The target was large ribosomal subunit protein bL27.

Target sequence: MAHKKGQGASRNGRDSESKRLGLKVGAGQRVSTGSILVRQRGTKWHPAVNVGRGKDDTLFALVDGIVVMKKTDRTYVSVIPQA

Starting nanobody, numbered sequentially along the chain: QVQLQESGGGLVQAGGSLRLSCAASGSVTSNMIFDWDRQAPGKQRELVATITYEGYTFYADSVKGRFTISRDNAKNTVYLQMNSLKPEDTAVYYCNAFDYLNQDDIEEYWGQGTQVTVSS

Predicted starting complex, target first:
């Protein structure tokens, strides 16, 4: 039952392993299919165009493309394919 | 610059339909994403639907299955077909657009809005 211990994460962002939640990409960043865009518990960030949501509310890219974000009453994350 | 003009709003009974139009003029490019947003009195503006030049779409949960966004790239016009309207859909509907590839200066363009009122 080896625990991955928090040795690597907290030094840079003050995050522990269980607190590595949050946005993993920026607007304008190129990503590939399957890239994790947001790790979250609950829906602080919402999926829009070409973004999937896993059972744990993780958002991930459904296609290769450019990350686009829009903020209204919620923050939506999309991925737009490029030719 | 891009100018956006919404039309098609009005008063309709619950269960009815309306089709909104957003005519875009000026320097419209194929990199522009078009959204319909709405704002009811006393509430924050919310995203209703999104369409890309390529035809990828997104709908807020509250309108999924009832609203359809589409675009005619030859006319630079975006539409929102609103069916099965409910009083909760009453709001000012705004068309907006932005070019997601302009990394140096991302500008959003907004129309003036069109009122949709759904009576019970």
């Amino acid at each position: 039952m080896a625990h991955k211990k928090g040795q690597g994460a907290s030094r840079n962002g003050r995050d522990s392993e269980s607190k590595r939640l949050g946005l993993k990409v920026g607007a304008g960043q190129r990503v590939s299919t399957g890239s994790i865009l947001v790790r979250q518990r609950g829906t602080k960030w919402h999926p829009a165009v070409n973004v999937g949501r896993g059972k744990d509310d993780t958002l991930f890219a459904l296609v290769d493309g450019i990350v686009v974000m829009k903020k209204t009453d919620r923050t939506y994350v999309s991925v737009i394919p490029q030719a | 610059q891009v100018q956006l003009q919404e039309s098609g709003g009005g008063l309709v009974q619950a269960g009815g339909s309306l089709r909104l139009s957003c005519a875009a003029s000026g320097s419209v490019t194929s990199n522009m994403i078009f959204d319909w947003d709405r704002q009811a009195p006393g509430k924050q503006r919310e995203l209703v639907a999104t369409i890309t030049y390529e035809g990828y779409t997104f709908y807020a949960d509250s309108v999924k299955g009832r609203f359809t966004i589409s675009r005619d790239n030859a006319k630079n016009t975006v539409y929102l077909q609103m069916n099965s309207l409910k009083p909760e859909d009453t709001a000012v509907y705004y068309c907006n657009a932005f070019d997601y590839l302009n990394q140096d200066d991302i500008e959003e363009y907004w129309g003036q809005g069109t009122q949709v009122t759904v009576s019970s």

All structures and outcomes described here were predicted by computation, and none was measured in an experiment.

## Variant 1: Y56I/Y100Q

Two binder tyrosines were replaced. Y56 in CDR2 had rested against target V49, N50 and P81, while Y100 in CDR3 had covered target V68 and I80 and hydrogen-bonded to Q82. Predicted binding was much weaker than for the starting design, which remained the running best. The variant could not be placed reliably on the target, perhaps because neither replacement offered the broad face of an aromatic ring.

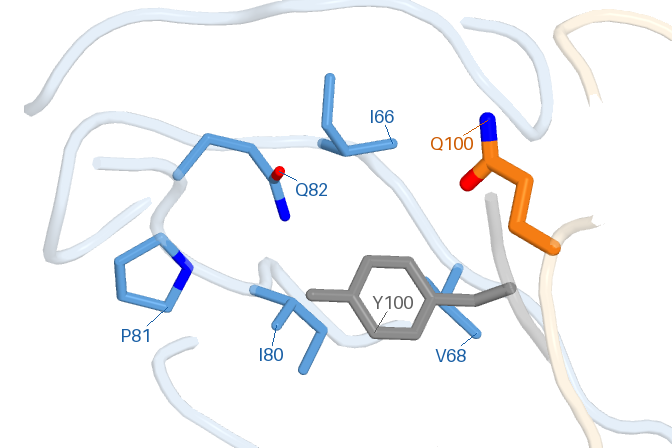
Y100Q is overlaid on the earlier pose, with the old side chain in gray, the new one in orange, and target I66, V68, I80, P81 and Q82 in blue. Each close-up shows one of several predicted models, with close polar atoms joined by dashes; the discussion ignores those that don't recur across predictions.

## Variant 2: Y56N/F58I

These CDR2 mutations removed the ring of Y56 and that of F58, which had contacted target A48, V49 and Y76. Computed binding went down sharply. No dependable pose emerged, and the smaller side chains may have left target V49 poorly covered.

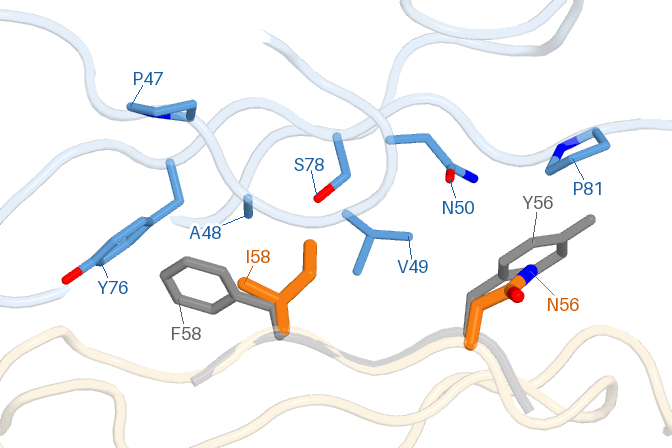
Y56N/F58I is overlaid on the earlier pose beside target A48, V49, N50, Y76 and P81.

## Variant 3: T52I/L101F

Binder T52 in CDR2 had only grazed target I80, and L101 in CDR3 had only grazed target Q82. Enlarging both was predicted to be strongly deleterious. The binding mode became uncertain, a result that such light original contacts did not explain.

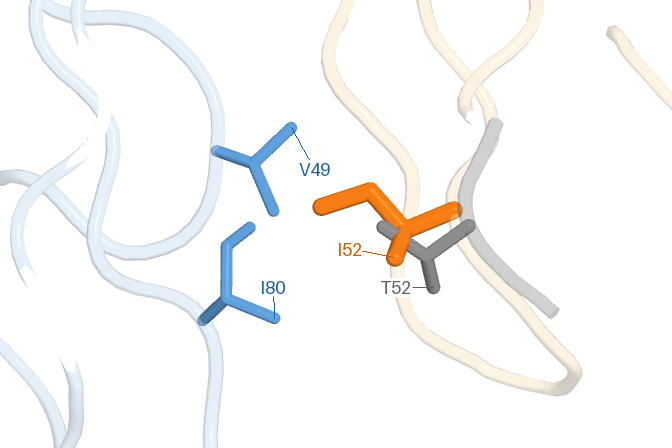
T52I is shown with target V49 and I80.

## Variant 4: D35E/L101M

Binder D35 in CDR1, which had formed a salt bridge with target K70, was lengthened, and the peripheral L101 became methionine. The pair was expected to reduce affinity greatly, and it gave no reliable pose. Glutamate kept the charge, so its extra reach may have been a problem, although L101M could also have contributed.

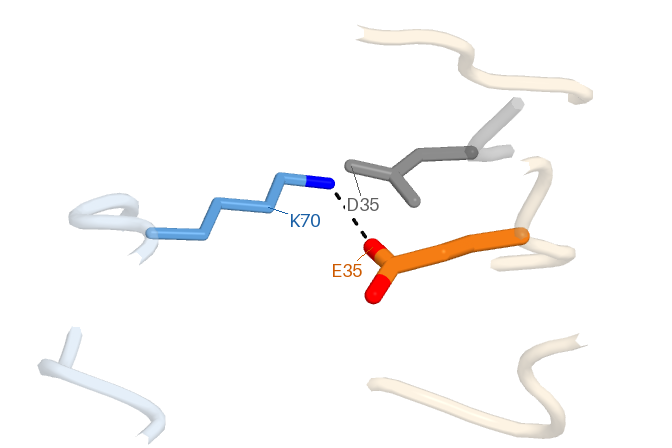
D35E is shown with target K70.

## Variant 5: I33E/Y100H/L101V

Binder I33 in CDR1 and Y100 had both lain against target V68 and I80. They became more polar, while the neighboring L101 was shortened. Predicted binding was far weaker, with no settled placement. Burying a carboxylate against hydrocarbon side chains is costly, which offered one plausible explanation.

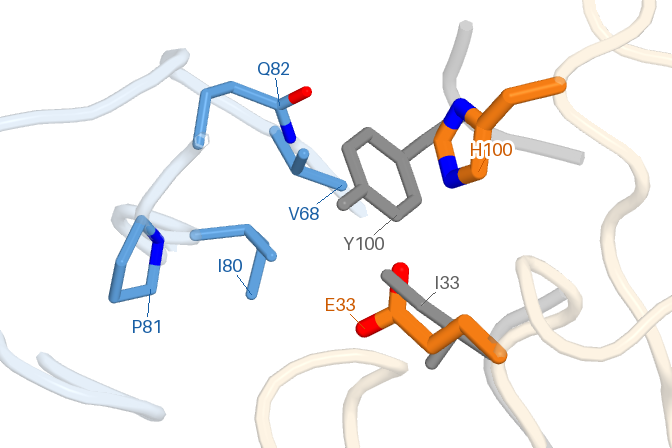
I33E/Y100H is overlaid on the earlier pose near target V68, I80, P81 and Q82.

## Variant 6: D35E/N96Q

Each mutation added one methylene to a partner of target K70: binder D35 had made a salt bridge to it, and N96 in CDR3 a hydrogen bond. Computed binding fell steeply. No trustworthy pose was found even though both functional groups survived, suggesting that geometry mattered around this lysine.

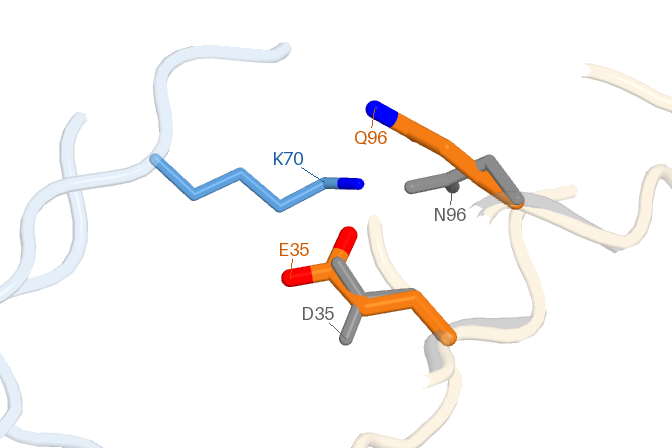
D35E/N96Q is overlaid on the earlier pose next to target K70.

## Variant 7: Y56M/F58M

Methionines replaced the two CDR2 aromatics that had shared target V49. This was predicted to be highly deleterious, and the complex was left poorly defined. Hydrophobicity alone apparently did not suffice, as flexible chains may have been poor substitutes for flat, rigid rings.

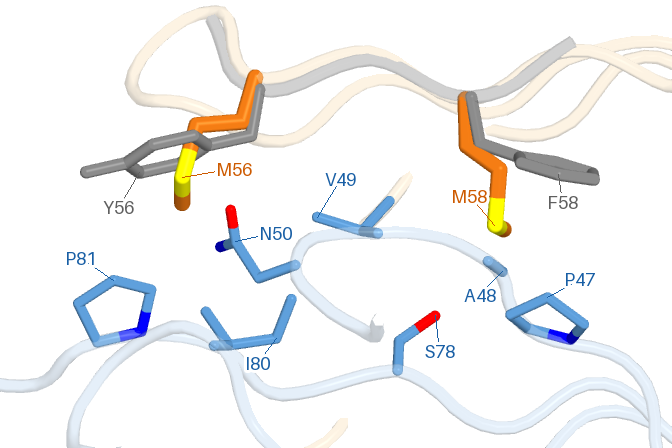
Y56M/F58M is overlaid on the earlier pose by target A48, V49, N50 and P81.

## Variant 8: F58W/L101T

Binder F58, which had sat against target A48, V49 and Y76, received a larger ring, and L101 near target Q82 became threonine. Expected affinity was greatly reduced, and no reliable pose remained. Tryptophan may have been too bulky for the site, though its effect was not isolated.

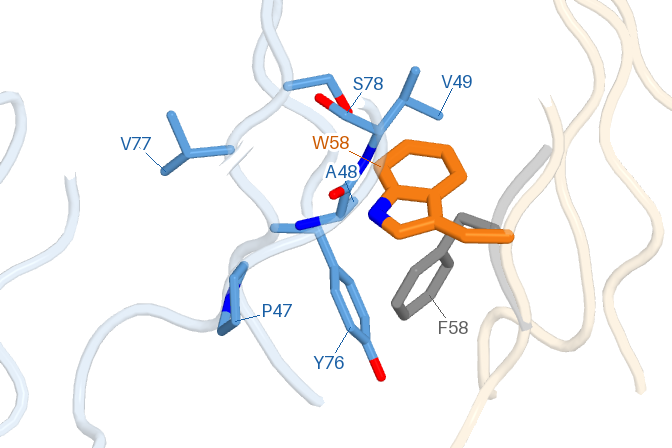
F58W is overlaid on the earlier pose among target P47, A48, V49 and Y76.

## Variant 9: I106Y

Binder I106 in CDR3 had made no persistent contact with the target. With tyrosine there, predicted binding was stronger, and this variant became the running best. Y106 made no persistent contact in this structure either, so the interface did not explain the gain.

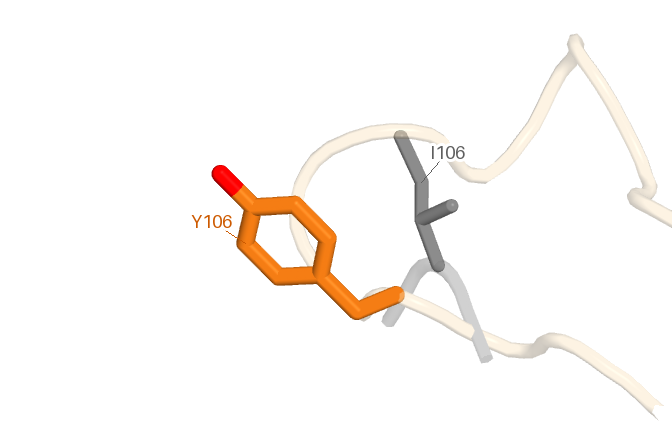
I106Y is shown with no target residue close enough to draw.

## Variant 10: F58P/N96W

Proline replaced the binder ring lying on target A48, V49 and Y76, and tryptophan replaced the amide bonded to target K70. Computed binding dropped far below that of the running best, with no clear pose. Proline could have distorted the backbone, while tryptophan lacked the side-chain oxygen that could accept a hydrogen bond from lysine.

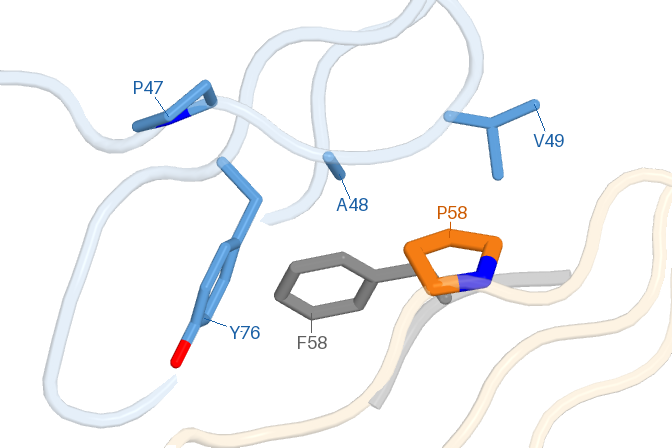
F58P is overlaid on the earlier pose with target P47, A48, V49 and Y76.

## Variant 11: I33H/N96R/Y100I

In the running best, I33 touched target V68 and I80, N96 bonded to target K70, and Y100 covered target I66, V68 and I80 while bonding to Q82. Changing all three was expected to reduce affinity severely. The placement became unreliable, possibly through both poorer hydrophobic packing and repulsion between the new arginine and target K70.

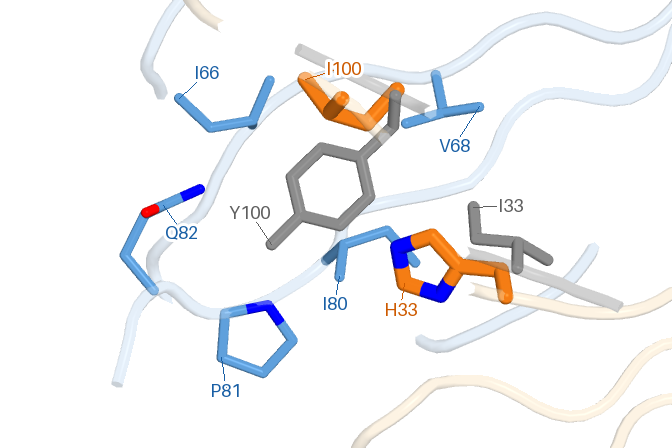
I33H/Y100I is overlaid on the earlier pose near target I66, V68, I80 and Q82.

## Variant 12: E54Q/Y56S/Q103G

In CDR2, E54 had brushed target I80 and P81, and Y56 had covered target V49, N50 and P81. Q103 in CDR3 had touched target A27 and V68 and hydrogen-bonded to the backbone of V67 and M69. Predicted binding was much weaker, and no firm pose appeared. Truncating two well-engaged side chains was the likely cause.

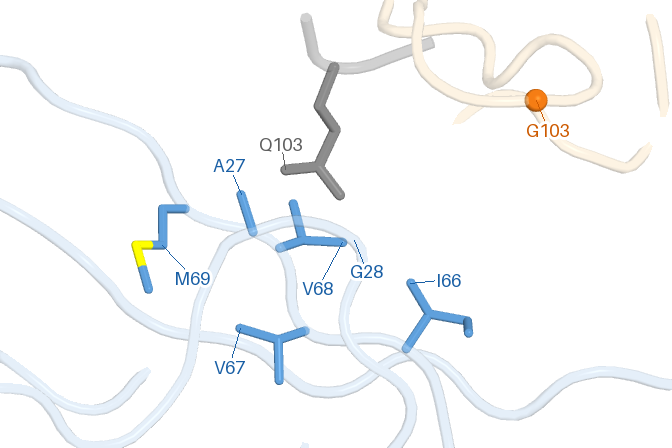
Q103G is overlaid on the earlier pose beside target A27, V67, V68 and M69.

## Variant 13: D104G/E108D

One CDR3 acid was removed and another shortened, neither having had a lasting target contact. Computed binding went up, and both mutations joined I106Y in the running best. The new residues also lacked lasting contacts, so any explanation, such as altered loop flexibility or charge, remained speculative.

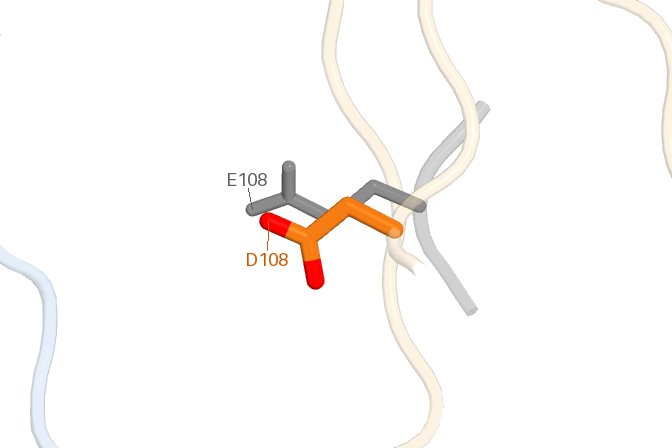
E108D is shown without target residues, as none lay near enough.

## Variant 14: T52D/F58Y/F98W

Binder T52 had leaned on target I80, F58 on target A48, V49 and Y76, and F98 in CDR3 on target V68. The combination was predicted to be strongly deleterious. Without a dependable pose, the effects of the new charge and the two enlarged aromatics could not be separated.

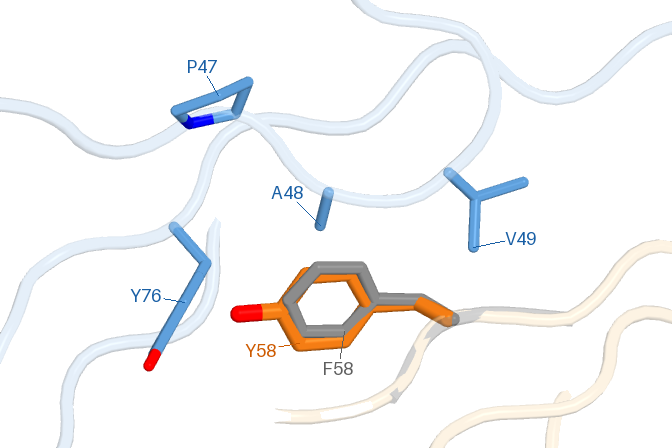
F58Y is overlaid on the earlier pose with target P47, A48, V49 and Y76.

## Variant 15: T52D/F98W/D99Y

T52D and F98W again altered the residues on target I80 and V68. This time F58 was kept, and D99, a CDR3 residue without a stable target contact, became tyrosine. The set was predicted to be beneficial, and all three mutations entered the running best.

D52 hydrogen-bonded to target N50, and W98 spanned target V68, K70 and I80. The pose shifted, with framework L47 gaining contact with target A48 and a backbone hydrogen bond to Y76, and framework R45 bonding differently to target D73. Binder I33 lost target V68, while binder D35 lost its packing and D37 its salt bridge with target K70.

The wider ring and new hydrogen bond may have outweighed these losses. The contrast with variant 14 implied that F58Y had hurt, that D99Y had helped despite making no stable contact, or both.

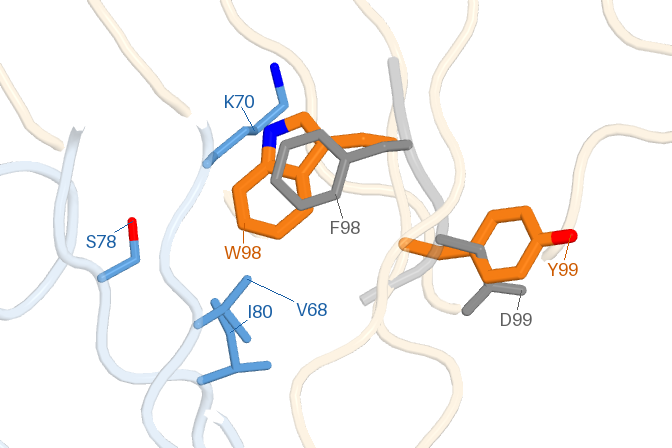
F98W/D99Y is shown near target V68, K70, S78 and I80, with the old binder overlaid on the new pose.

## Variant 16: E54S/F58Y/W98R

In the running best, E54 contacted target P81, F58 lay on target P47, A48 and V49, and W98 covered target V68, K70 and I80. With these three replaced, predicted binding was weaker.

S54 lost steady contact, Y58 touched target A48, V49 and Y76, and R98 kept only target K70, bringing like charges together. The pose moved, restoring the salt bridge from binder D37 to target K70 but losing the recent contacts of binder L47. Repulsion and lost hydrophobic cover at position 98 probably contributed.

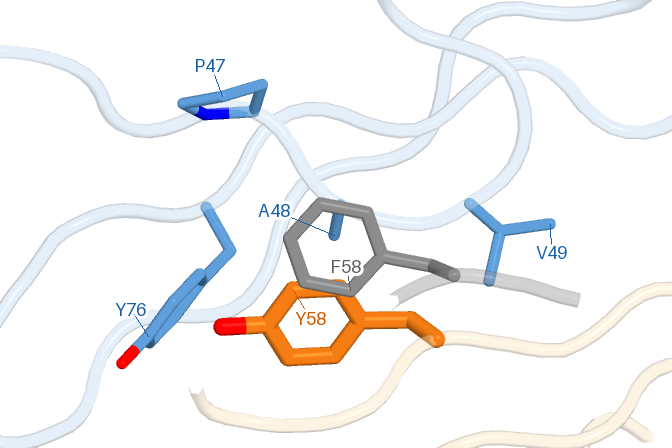
F58Y is shown with target P47, A48, V49 and Y76.

## Variant 17: D52S/Y53H/Y106F

Binder D52 had bonded to target N50, and its CDR2 neighbor Y53 had touched target I80 and bonded to Q82. Binder Y106 by now lay against target V68 and K70 and hydrogen-bonded to the backbone of K71. Computed binding went down markedly.

In the altered pose, S52 and F106 had no lasting contacts, and H53 only skimmed target I80 and P81. The lost hydrogen bonds were a likely reason, though no single mutation could be blamed.

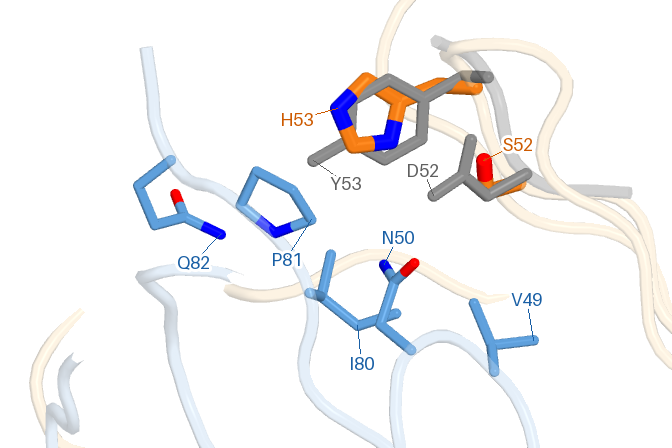
D52S/Y53H is shown with target V49, N50, I80, P81 and Q82.

## The overall best

Variant 15 was the best design, with predicted binding far stronger than at the start and a confidently modelled interface. It carried T52D/F98W/D99Y/D104G/I106Y/E108D.

Final sequence: QVQLQESGGGLVQAGGSLRLSCAASGSVTSNMIFDWDRQAPGKQRELVATIDYEGYTFYADSVKGRFTISRDNAKNTVYLQMNSLKPEDTAVYYCNAWYYLNQGDYEDYWGQGTQVTVSS

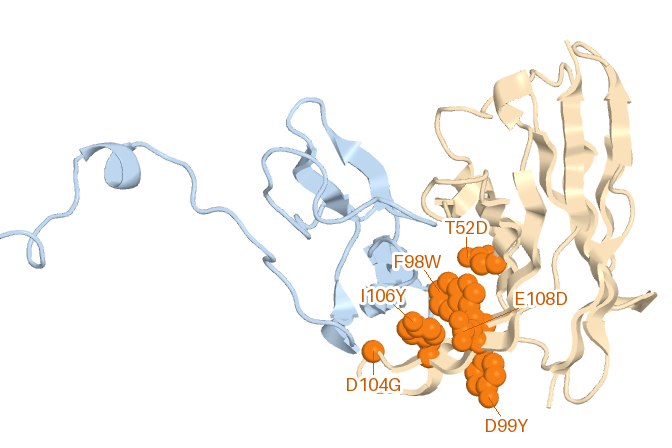
The final complex is shown with the target in pale blue, the binder in pale orange, and side chains that differ from the start as orange spheres.

## What the predictions favored

The predictions favored aromatic cover over two largely hydrophobic target patches. Binder Y56 and F58 covered the region around target A48, V49 and P81. Binder Y53, W98, Y100 and Y106, helped by the aliphatic I33, shared the patch formed by target I66, V68 and I80.

Around these patches, the favored design supplied polar partners. Target K70 received a hydrogen bond from binder N96 and a salt bridge from D108, target N50 paired with binder D52, and target Q82 with binder Y53. The framework also took part, through R45, L47 and a salt bridge from D61 to target R53, although these positions were never varied.

Most evidence on what to avoid came from combined mutations. The predictions disfavored variants that removed the rings at binder positions 56 or 100, replaced F58 even with another aromatic, made I33 polar, lengthened D35 or N96, or put arginine beside target K70. They favored keeping those aromatic and polar anchors while varying the initially uninvolved parts of CDR3.